Shaping a Minibinder Against NrdH-Redoxin

A tryptophan on a loop is the most distinctive residue of this site on NrdH-redoxin, a small redox protein from Micrococcaceae. Its broad indole ring shares the surface with a few other nonpolar side chains, a histidine and several acids. The binder is a helical protein of 86 residues. Nothing here is measured in a laboratory: every structure and every outcome is a computed prediction.

Target sequence: MCLAQRKKPSVDLKLLTKPECHLCAAAKQTMDEITSEYNIGWQEISTTDHPELAEQFAEEIPVLFINDKQRDFWVIDPARLRLMIEAGLES

Starting binder sequence: SDEESFRARQFLRKFANVPDSVALDILKDPKVRKRILKRLKDFAKDNGELKDEVKDLAKSLAKGVKPETVRKFKAFVKKLLIALDQ

Modelled complex:
Amino acid sequence: MCLAQRKKPSVDLKLLTKPECHLCAAAKQTMDEITSEYNIGWQEISTTDHPELAEQFAEEIPVLFINDKQRDFWVIDPARLRLMIEAGLES
Amino acid sequence: SDEESFRARQFLRKFANVPDSVALDILKDPKVRKRILKRLKDFAKDNGELKDEVKDLAKSLAKGVKPETVRKFKAFVKKLLIALDQ
Repeated sequence: MCLAQRKKPSVDLKLLTKPECHLCAAAKQTMDEITSEYNIGWQEISTTDHPELAEQFAEEIPVLFINDKQRDFWVIDPARLRLMIEAGLES
Repeated sequence: SDEESFRARQFLRKFANVPDSVALDILKDPKVRKRILKRLKDFAKDNGELKDEVKDLAKSLAKGVKPETVRKFKAFVKKLLIALDQ
């Protein structure tokens, strides 16, 4: 039996946020709660560091990217996030 | 493009279906509000009745983003989506 951790899962979670954003705070809380259930991480990407993303997604922030594709925005649905994480971990 | 039009319609569908408190938070950002209004105006531009309604909605939002104004905004988005499906 291999005691080393399994191969890195192909689930890369990024949340695009902006400063002073109430929806972003709620989305981060959902990200923390759900990812902890799977012992995986996620990355916050701020519009202050990424002006092209800020312009491209201005009306949809916060935006959830999974493997660099937009999968949810504004309100992150916990049930949908669980399903997408589980699908990625099984591949 | 066809992909931009599809994304814009899906964006409006999600907006119409989020809770009113979420829609209010979205519309409180003046930059976001301006871009959403531009999309509504573009979709409504060839329908005189809808064009007049989006203009009135924009005037109401300029007076303040309040729960009643948000409900009117969401109702108009639903009406617009129905018209686009014809």

The tryptophan is target W74. In the starting model, binder F11, K14 and F15 on helix 1 and I26 on helix 2 lie against it, while binder V22 rests on target L23 and V75. From helix 3, binder R35 and R39 form salt bridges with target E55 and E59, respectively. Every mutation is made in the binder, and each trial is compared with the template, meaning the best design so far.

The first trial combines Q10N and D25E, and the variant is predicted to outperform the template. Binder position 10 has no steady contact in either form. On helix 2, D25 only grazes target H22 and L23, whereas glutamate, longer by a methylene, hydrogen bonds to H22 and lies against L23. The extra reach is a plausible cause, although the mutations are not tested apart. Both enter the template.

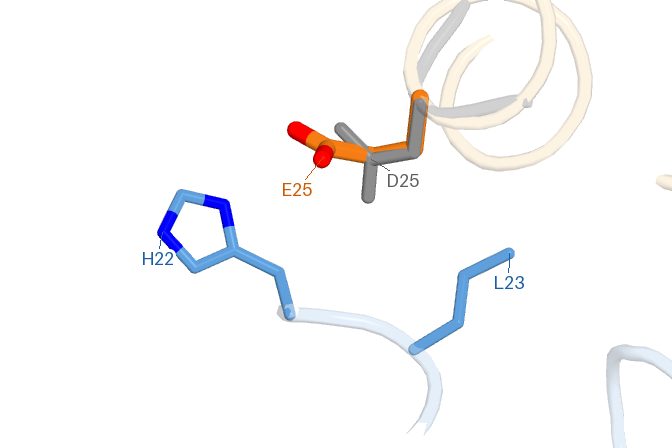
D25E beside target H22 and L23, with the old side chain in gray, the new one in orange and target residues in blue. Each close-up shows one of several predicted models, with close polar atoms joined by dashes; a bond that most other predictions lack is treated as absent in the text.

With R7T and E25I, the predicted grip on the target is about the same as before. Threonine gives up the salt bridge to target E60 and hydrogen bond to Q70 that binder R7 makes from helix 1. Isoleucine cannot hydrogen bond to target H22, but it fits against both H22 and L23, so nonpolar contact may serve here too. The template is unchanged.

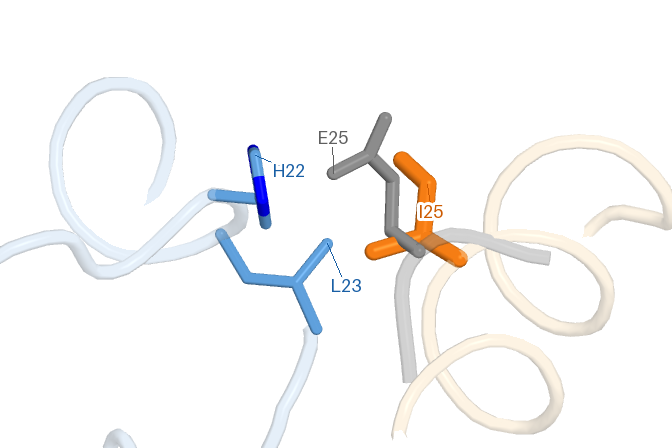
E25I with target H22 and L23.

A variant with V22I, E25R and I36K is set against the template, and its computed binding is far inferior. No reliable complex emerges, so the new contacts are unknown. Isoleucine adds bulk where binder V22 meets target L23 and V75, arginine reverses the charge beside H22, and lysine puts a charge at a nonpolar position on helix 3. Any of these could be responsible.

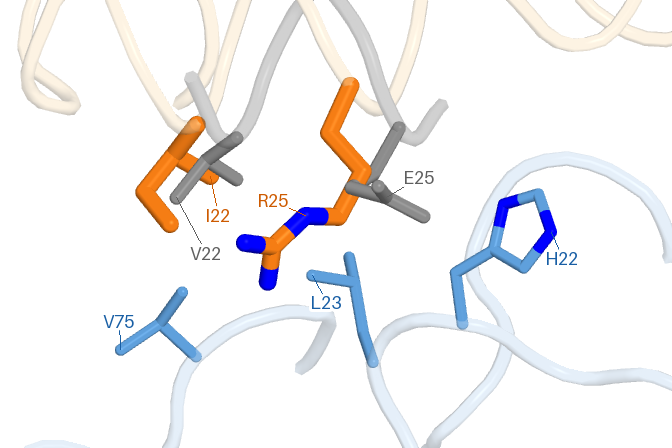
V22I and E25R near target H22, L23 and V75.

The R7I, E25Q form of the binder is predicted to grip less tightly. Glutamine is as long as glutamate but neutral, and it only brushes target H22 and L23. Binder position 7 loses its polar contacts, but it also loses them without evident cost as threonine, which suggests that the weaker contact at position 25 matters more.

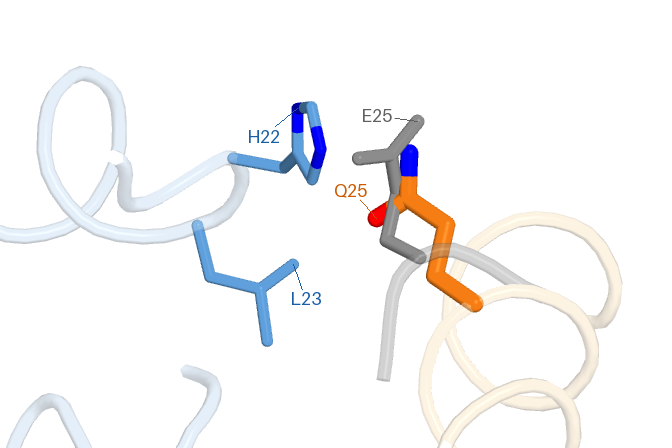
E25Q next to target H22 and L23.

Relative to the template, F15Y with I26L probably binds far worse. Both original residues touch target W74, and the variant cannot be placed on the target with confidence. The changes look conservative, yet an added hydroxyl or a shifted branch point may be enough to upset close packing around a rigid ring.

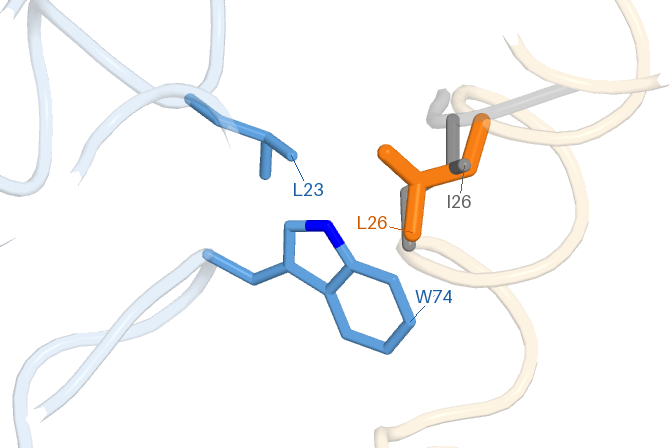
I26L with target L23 and W74.

Carrying V22W and R35N, the binder is expected to attach less firmly. Tryptophan keeps the contacts with target L23 and V75 and extends to H22 and A26, while binder V18 also reaches V75. Asparagine, however, retains contact only with target E59, including a hydrogen bond, where R35 forms salt bridges with E55 and E59 and hydrogen bonds to the E55 backbone. Losing this charged network may outweigh the wider nonpolar contact.

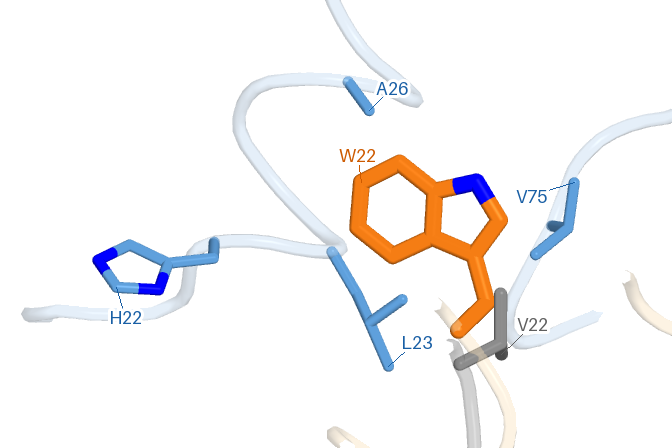
V22W among target H22, L23, A26 and V75.

With F15M and D42R in place, the binder is predicted to surpass the template. Methionine lies against target W74 as phenylalanine does, and binder I26 now touches target L23 as well. A flexible side chain may fit the indole more comfortably. Binder R42 makes no steady contact, but replacing an acid with a base could suit this acidic site from a distance. Both mutations are carried forward.

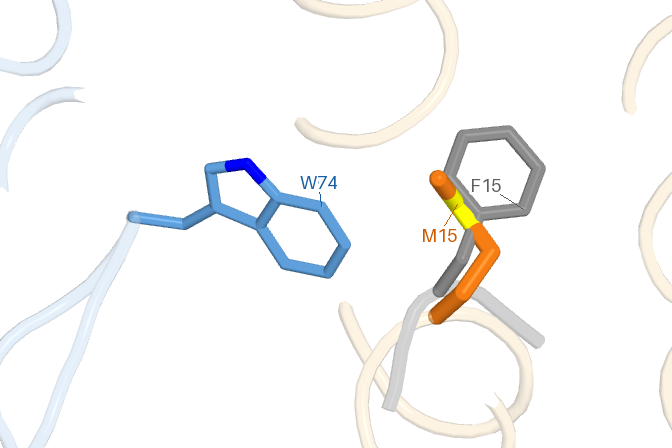
F15M against target W74.

For R7M, F11R and I26W together, the modelled grip is much looser, and no dependable arrangement is found. Binder R7 has no steady contact in the present template, which directs suspicion to the other mutations. F11R replaces a ring lying across target E59, E60, F73 and W74 with a charged chain, and I26W puts a much larger residue beside L23 and W74.

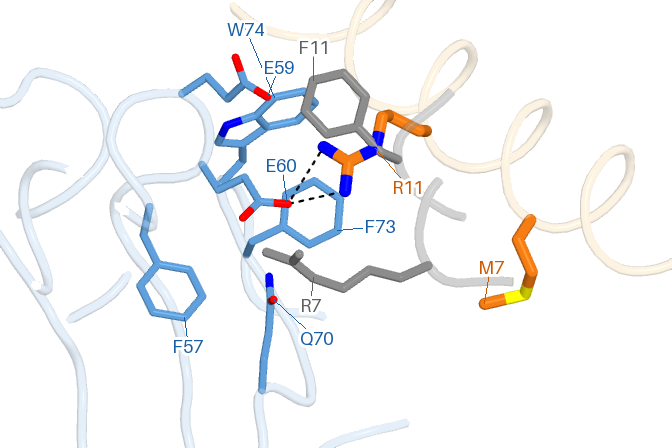
F11R and R7M near target F57, E59, E60, Q70, F73 and W74.

The combination K14Q, E25R and R39F proves far inferior in predicted binding, and its position on the target is uncertain. Binder K14 forms a salt bridge with target D72, hydrogen bonds to the backbone of F73 and V75, and lies along F73 and W74. Shorter, neutral glutamine is unlikely to do all this. However, E25R also appears in an earlier poor variant, and R39F removes a positive charge near target E59 and E60, so the cause remains open.

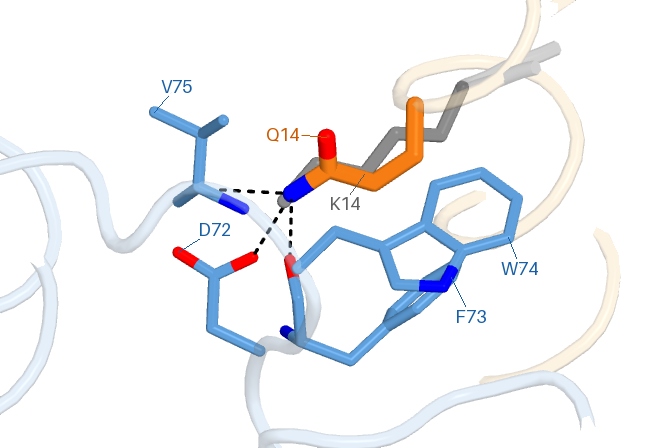
K14Q with target D72, F73, W74 and V75.

The F11L, E25P form is computed to hold the target about as tightly as the template. Leucine loses target F73 but keeps E59, E60 and W74, while proline rests against H22 without a hydrogen bond. Binder R7 also finds target F57 and the backbone of Q56, which may offset these losses. Position 11 evidently need not be aromatic in this setting. Neither mutation is adopted.

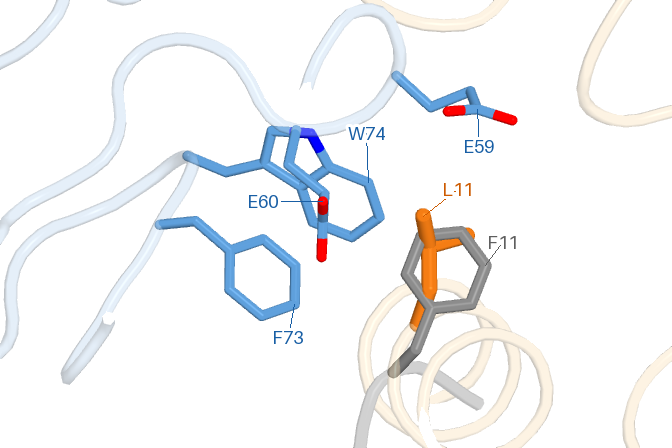
F11L beside target E59, E60, F73 and W74.

Compared with the template, I26L with I36W is likely to bind far worse. Leucine touches target L23 and W74 just as isoleucine does. At binder position 36, tryptophan meets target W74 instead of E59, and binder R35 loses contact with A58. The large ring may displace helix 3, but I26L has now appeared in two poor variants, and the contacts alone cannot settle the cause.

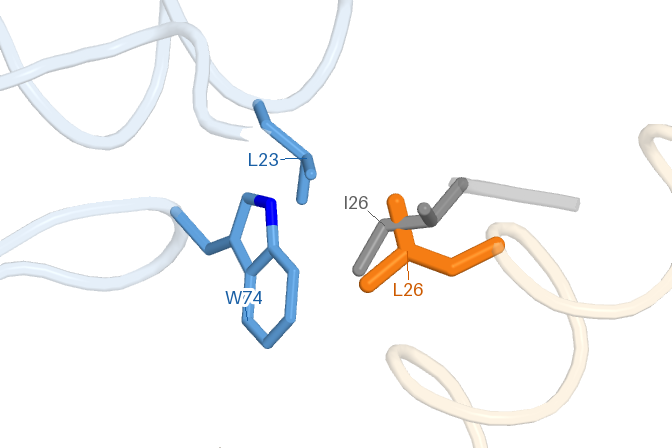
I26L in relation to target L23 and W74.

With E25G and R35K, the binder is expected to attach much less firmly. Glycine has no side chain to offer target H22 or L23, and it tends to destabilize helices. Lysine keeps the salt bridge to target E55 but loses the one to E59, along with the hydrogen bond to the E55 backbone. Arginine's broad guanidinium group seems better able to engage several partners at once.

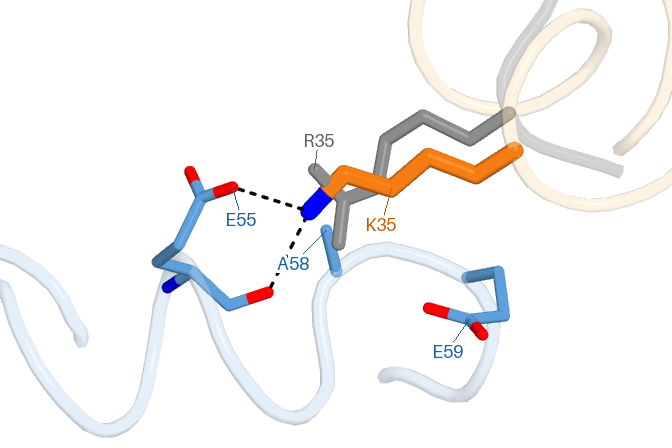
R35K with target E55, A58 and E59.

If V22M and D29Q are made, the template is predicted to remain the better binder by a wide margin. The variant yields no trustworthy complex. Methionine lengthens the side chain facing target L23 and V75, and glutamine removes the charge that pairs binder D29, on a loop, with target K18. Bulk alone is a doubtful explanation, since the variant with tryptophan at position 22 still docks.

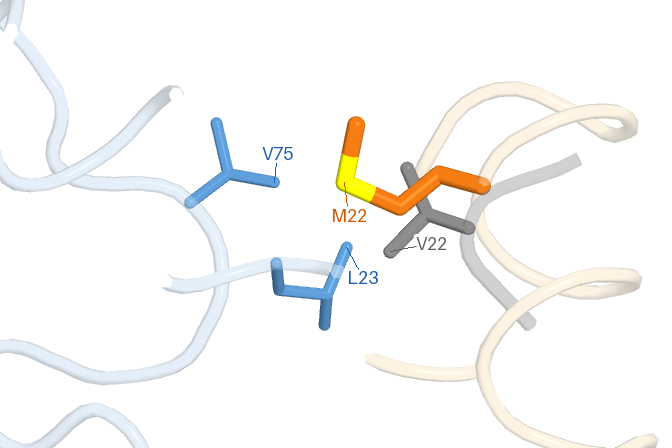
V22M near target L23 and V75.

The M15F, E25S variant has a looser predicted grip. Restored phenylalanine still touches target W74, while the short serine scarcely reaches H22. The result agrees with a preference for methionine at binder position 15 and for fuller contact at position 25, but it cannot separate the two.

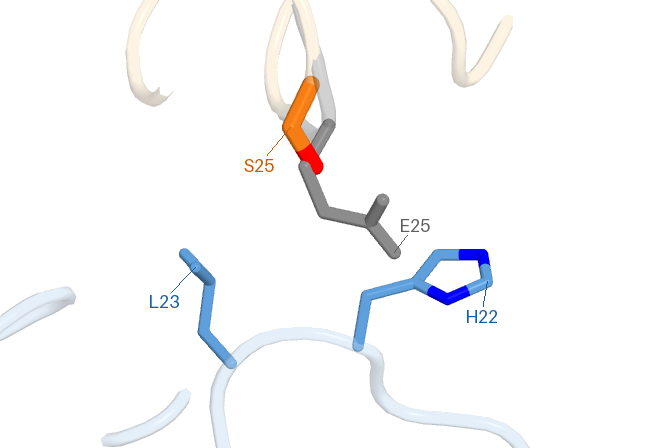
E25S beside target H22 and L23.

When F11W, K14Q and V22M are set against the template, computed binding is far inferior, with no clear placement on the target. The mutations enlarge the ring beside target F73 and W74, remove the charge facing D72 and lengthen the residue at L23 and V75. K14Q and V22M each recur from a poor variant, though neither is tested alone.

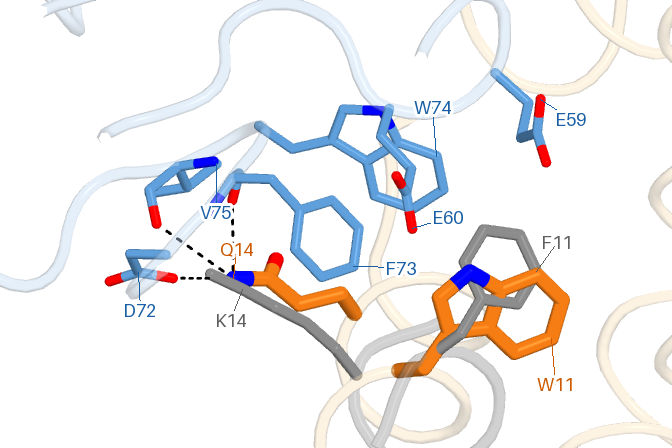
K14Q and F11W with target E59, E60, D72, F73, W74 and V75.

The form bearing binder mutations S5R, A23M and F73L is predicted to grip more tightly. Alanine at position 23 on helix 2 has no steady contact, but methionine reaches target W74. Binder R39 also settles against target E59, while E25 loses touch with L23. Binder positions 5 and 73 stay clear of the target, so fuller enclosure of the indole is the most direct explanation, though an unproven one. All three mutations join the template.

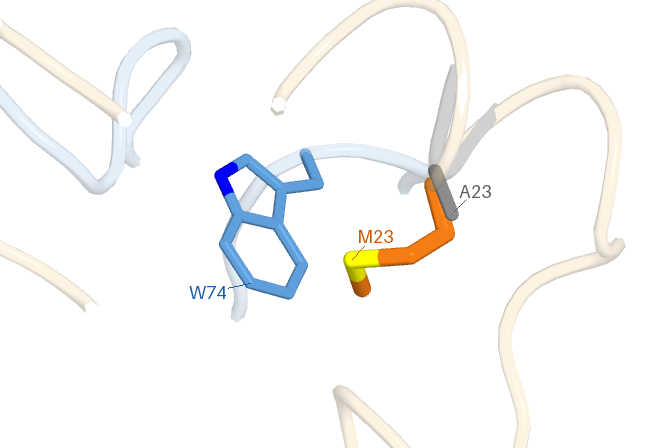
A23M next to target W74.

Relative to this template, D20N with I26V and L61V probably binds about the same. Binder positions 20 and 61 make no steady contact. Valine at position 26 keeps target W74 but lets go of L23, which binder E25 regains. Valine shares isoleucine's branch at the beta carbon, a feature absent from the leucine and tryptophan tried here, so shape may matter more than length. The template stands.

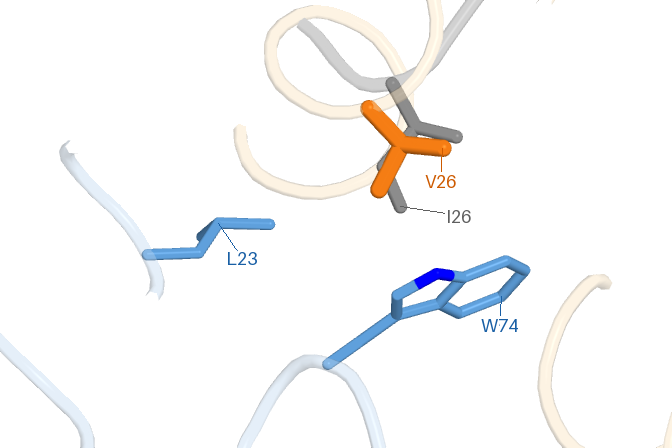
I26V with target L23 and W74.

Carrying V18M, R35Y and R39Y, the binder is expected to attach far less firmly. Methionine on the loop touches target W74 as valine does. Y35 lies against target E59 and E60 and hydrogen bonds to E60, but Y39 makes no steady contact, and the arginines' salt bridges to E55, E59 and E60 disappear. Binder K14 and M23 also stop resting on W74, and V22 leaves L23. Losing the charged anchors may thus loosen the nonpolar contacts too.

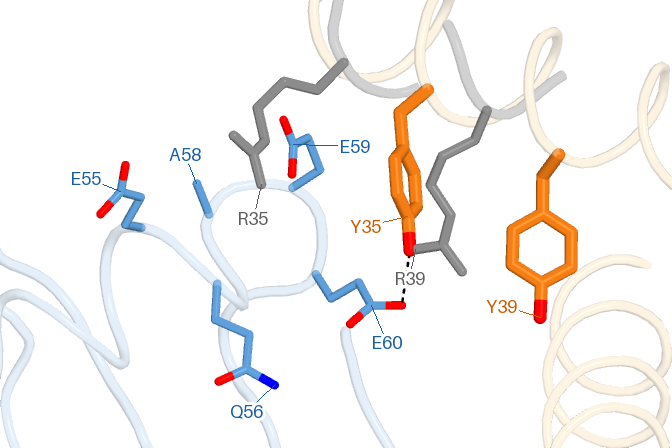
R35Y and R39Y facing target E55, Q56, A58, E59 and E60.

A variant with F11V and V18Y is predicted to be outperformed by the template. Valine keeps only target F73, losing E60 and W74, which the longer leucine can still reach. Tyrosine touches target W74 and V75 and hydrogen bonds to the V75 backbone, and binder E25 regains L23. However, binder V22 loses L23 and V75, and M23 loses W74. The new ring may gain its contacts at its neighbors' expense.

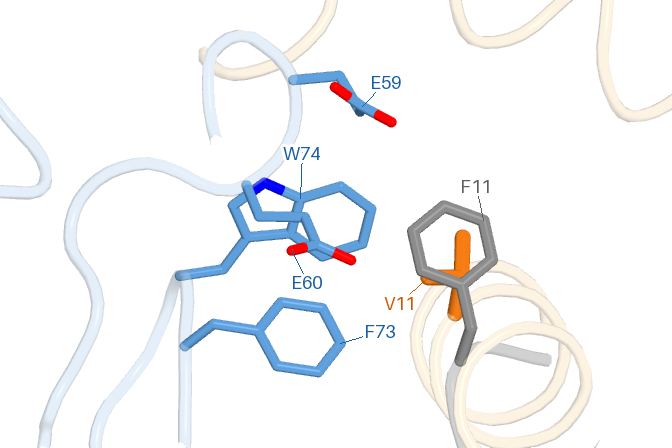
F11V beside target E59, E60, F73 and W74.

The best design overall is therefore the template carrying S5R, Q10N, F15M, A23M, D25E, D42R and binder F73L. It is predicted to bind far better than the starting design, and its interface is modelled with confidence.

Final binder sequence: SDEERFRARNFLRKMANVPDSVMLEILKDPKVRKRILKRLKRFAKDNGELKDEVKDLAKSLAKGVKPETVRKLKAFVKKLLIALDQ

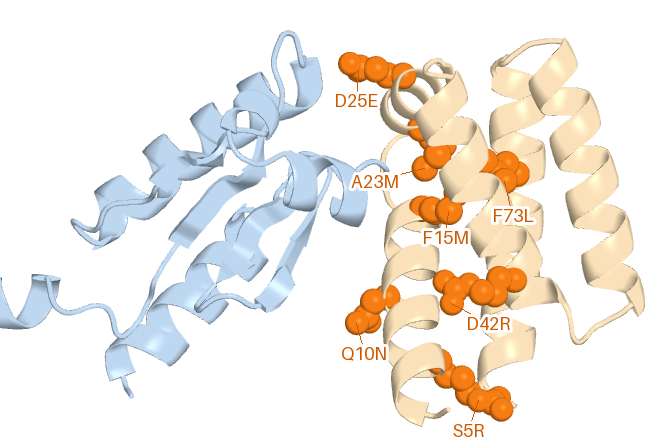
The final complex, with the target in pale blue, the binder in pale orange and side chains that differ from the start as orange spheres.

The predictions favor a binder that surrounds target W74 with well-fitted nonpolar side chains: phenylalanine or leucine at position 11, methionine at 15 and 23, valine at 18, and isoleucine or valine at 26. Binder V22 extends this patch over target L23 and V75. Position 25 does best with a residue that makes real contact with target H22, as glutamate, isoleucine and proline do when introduced, although that contact is not among those carrying the final interface.

Around this core, the predictions favor positive charge: lysine at binder position 14 for target D72 and the nearby backbone, and arginines at 35 and 39 for E55, E59 and E60, supported by V32 and I36 against E59. Because mutations come in groups, each preference is an inference. The changes to avoid appear to be removing those basic residues, even by substituting lysine for R35, placing leucine at 26, making position 11 small or charged, and crowding the rim of the tryptophan patch with large rings.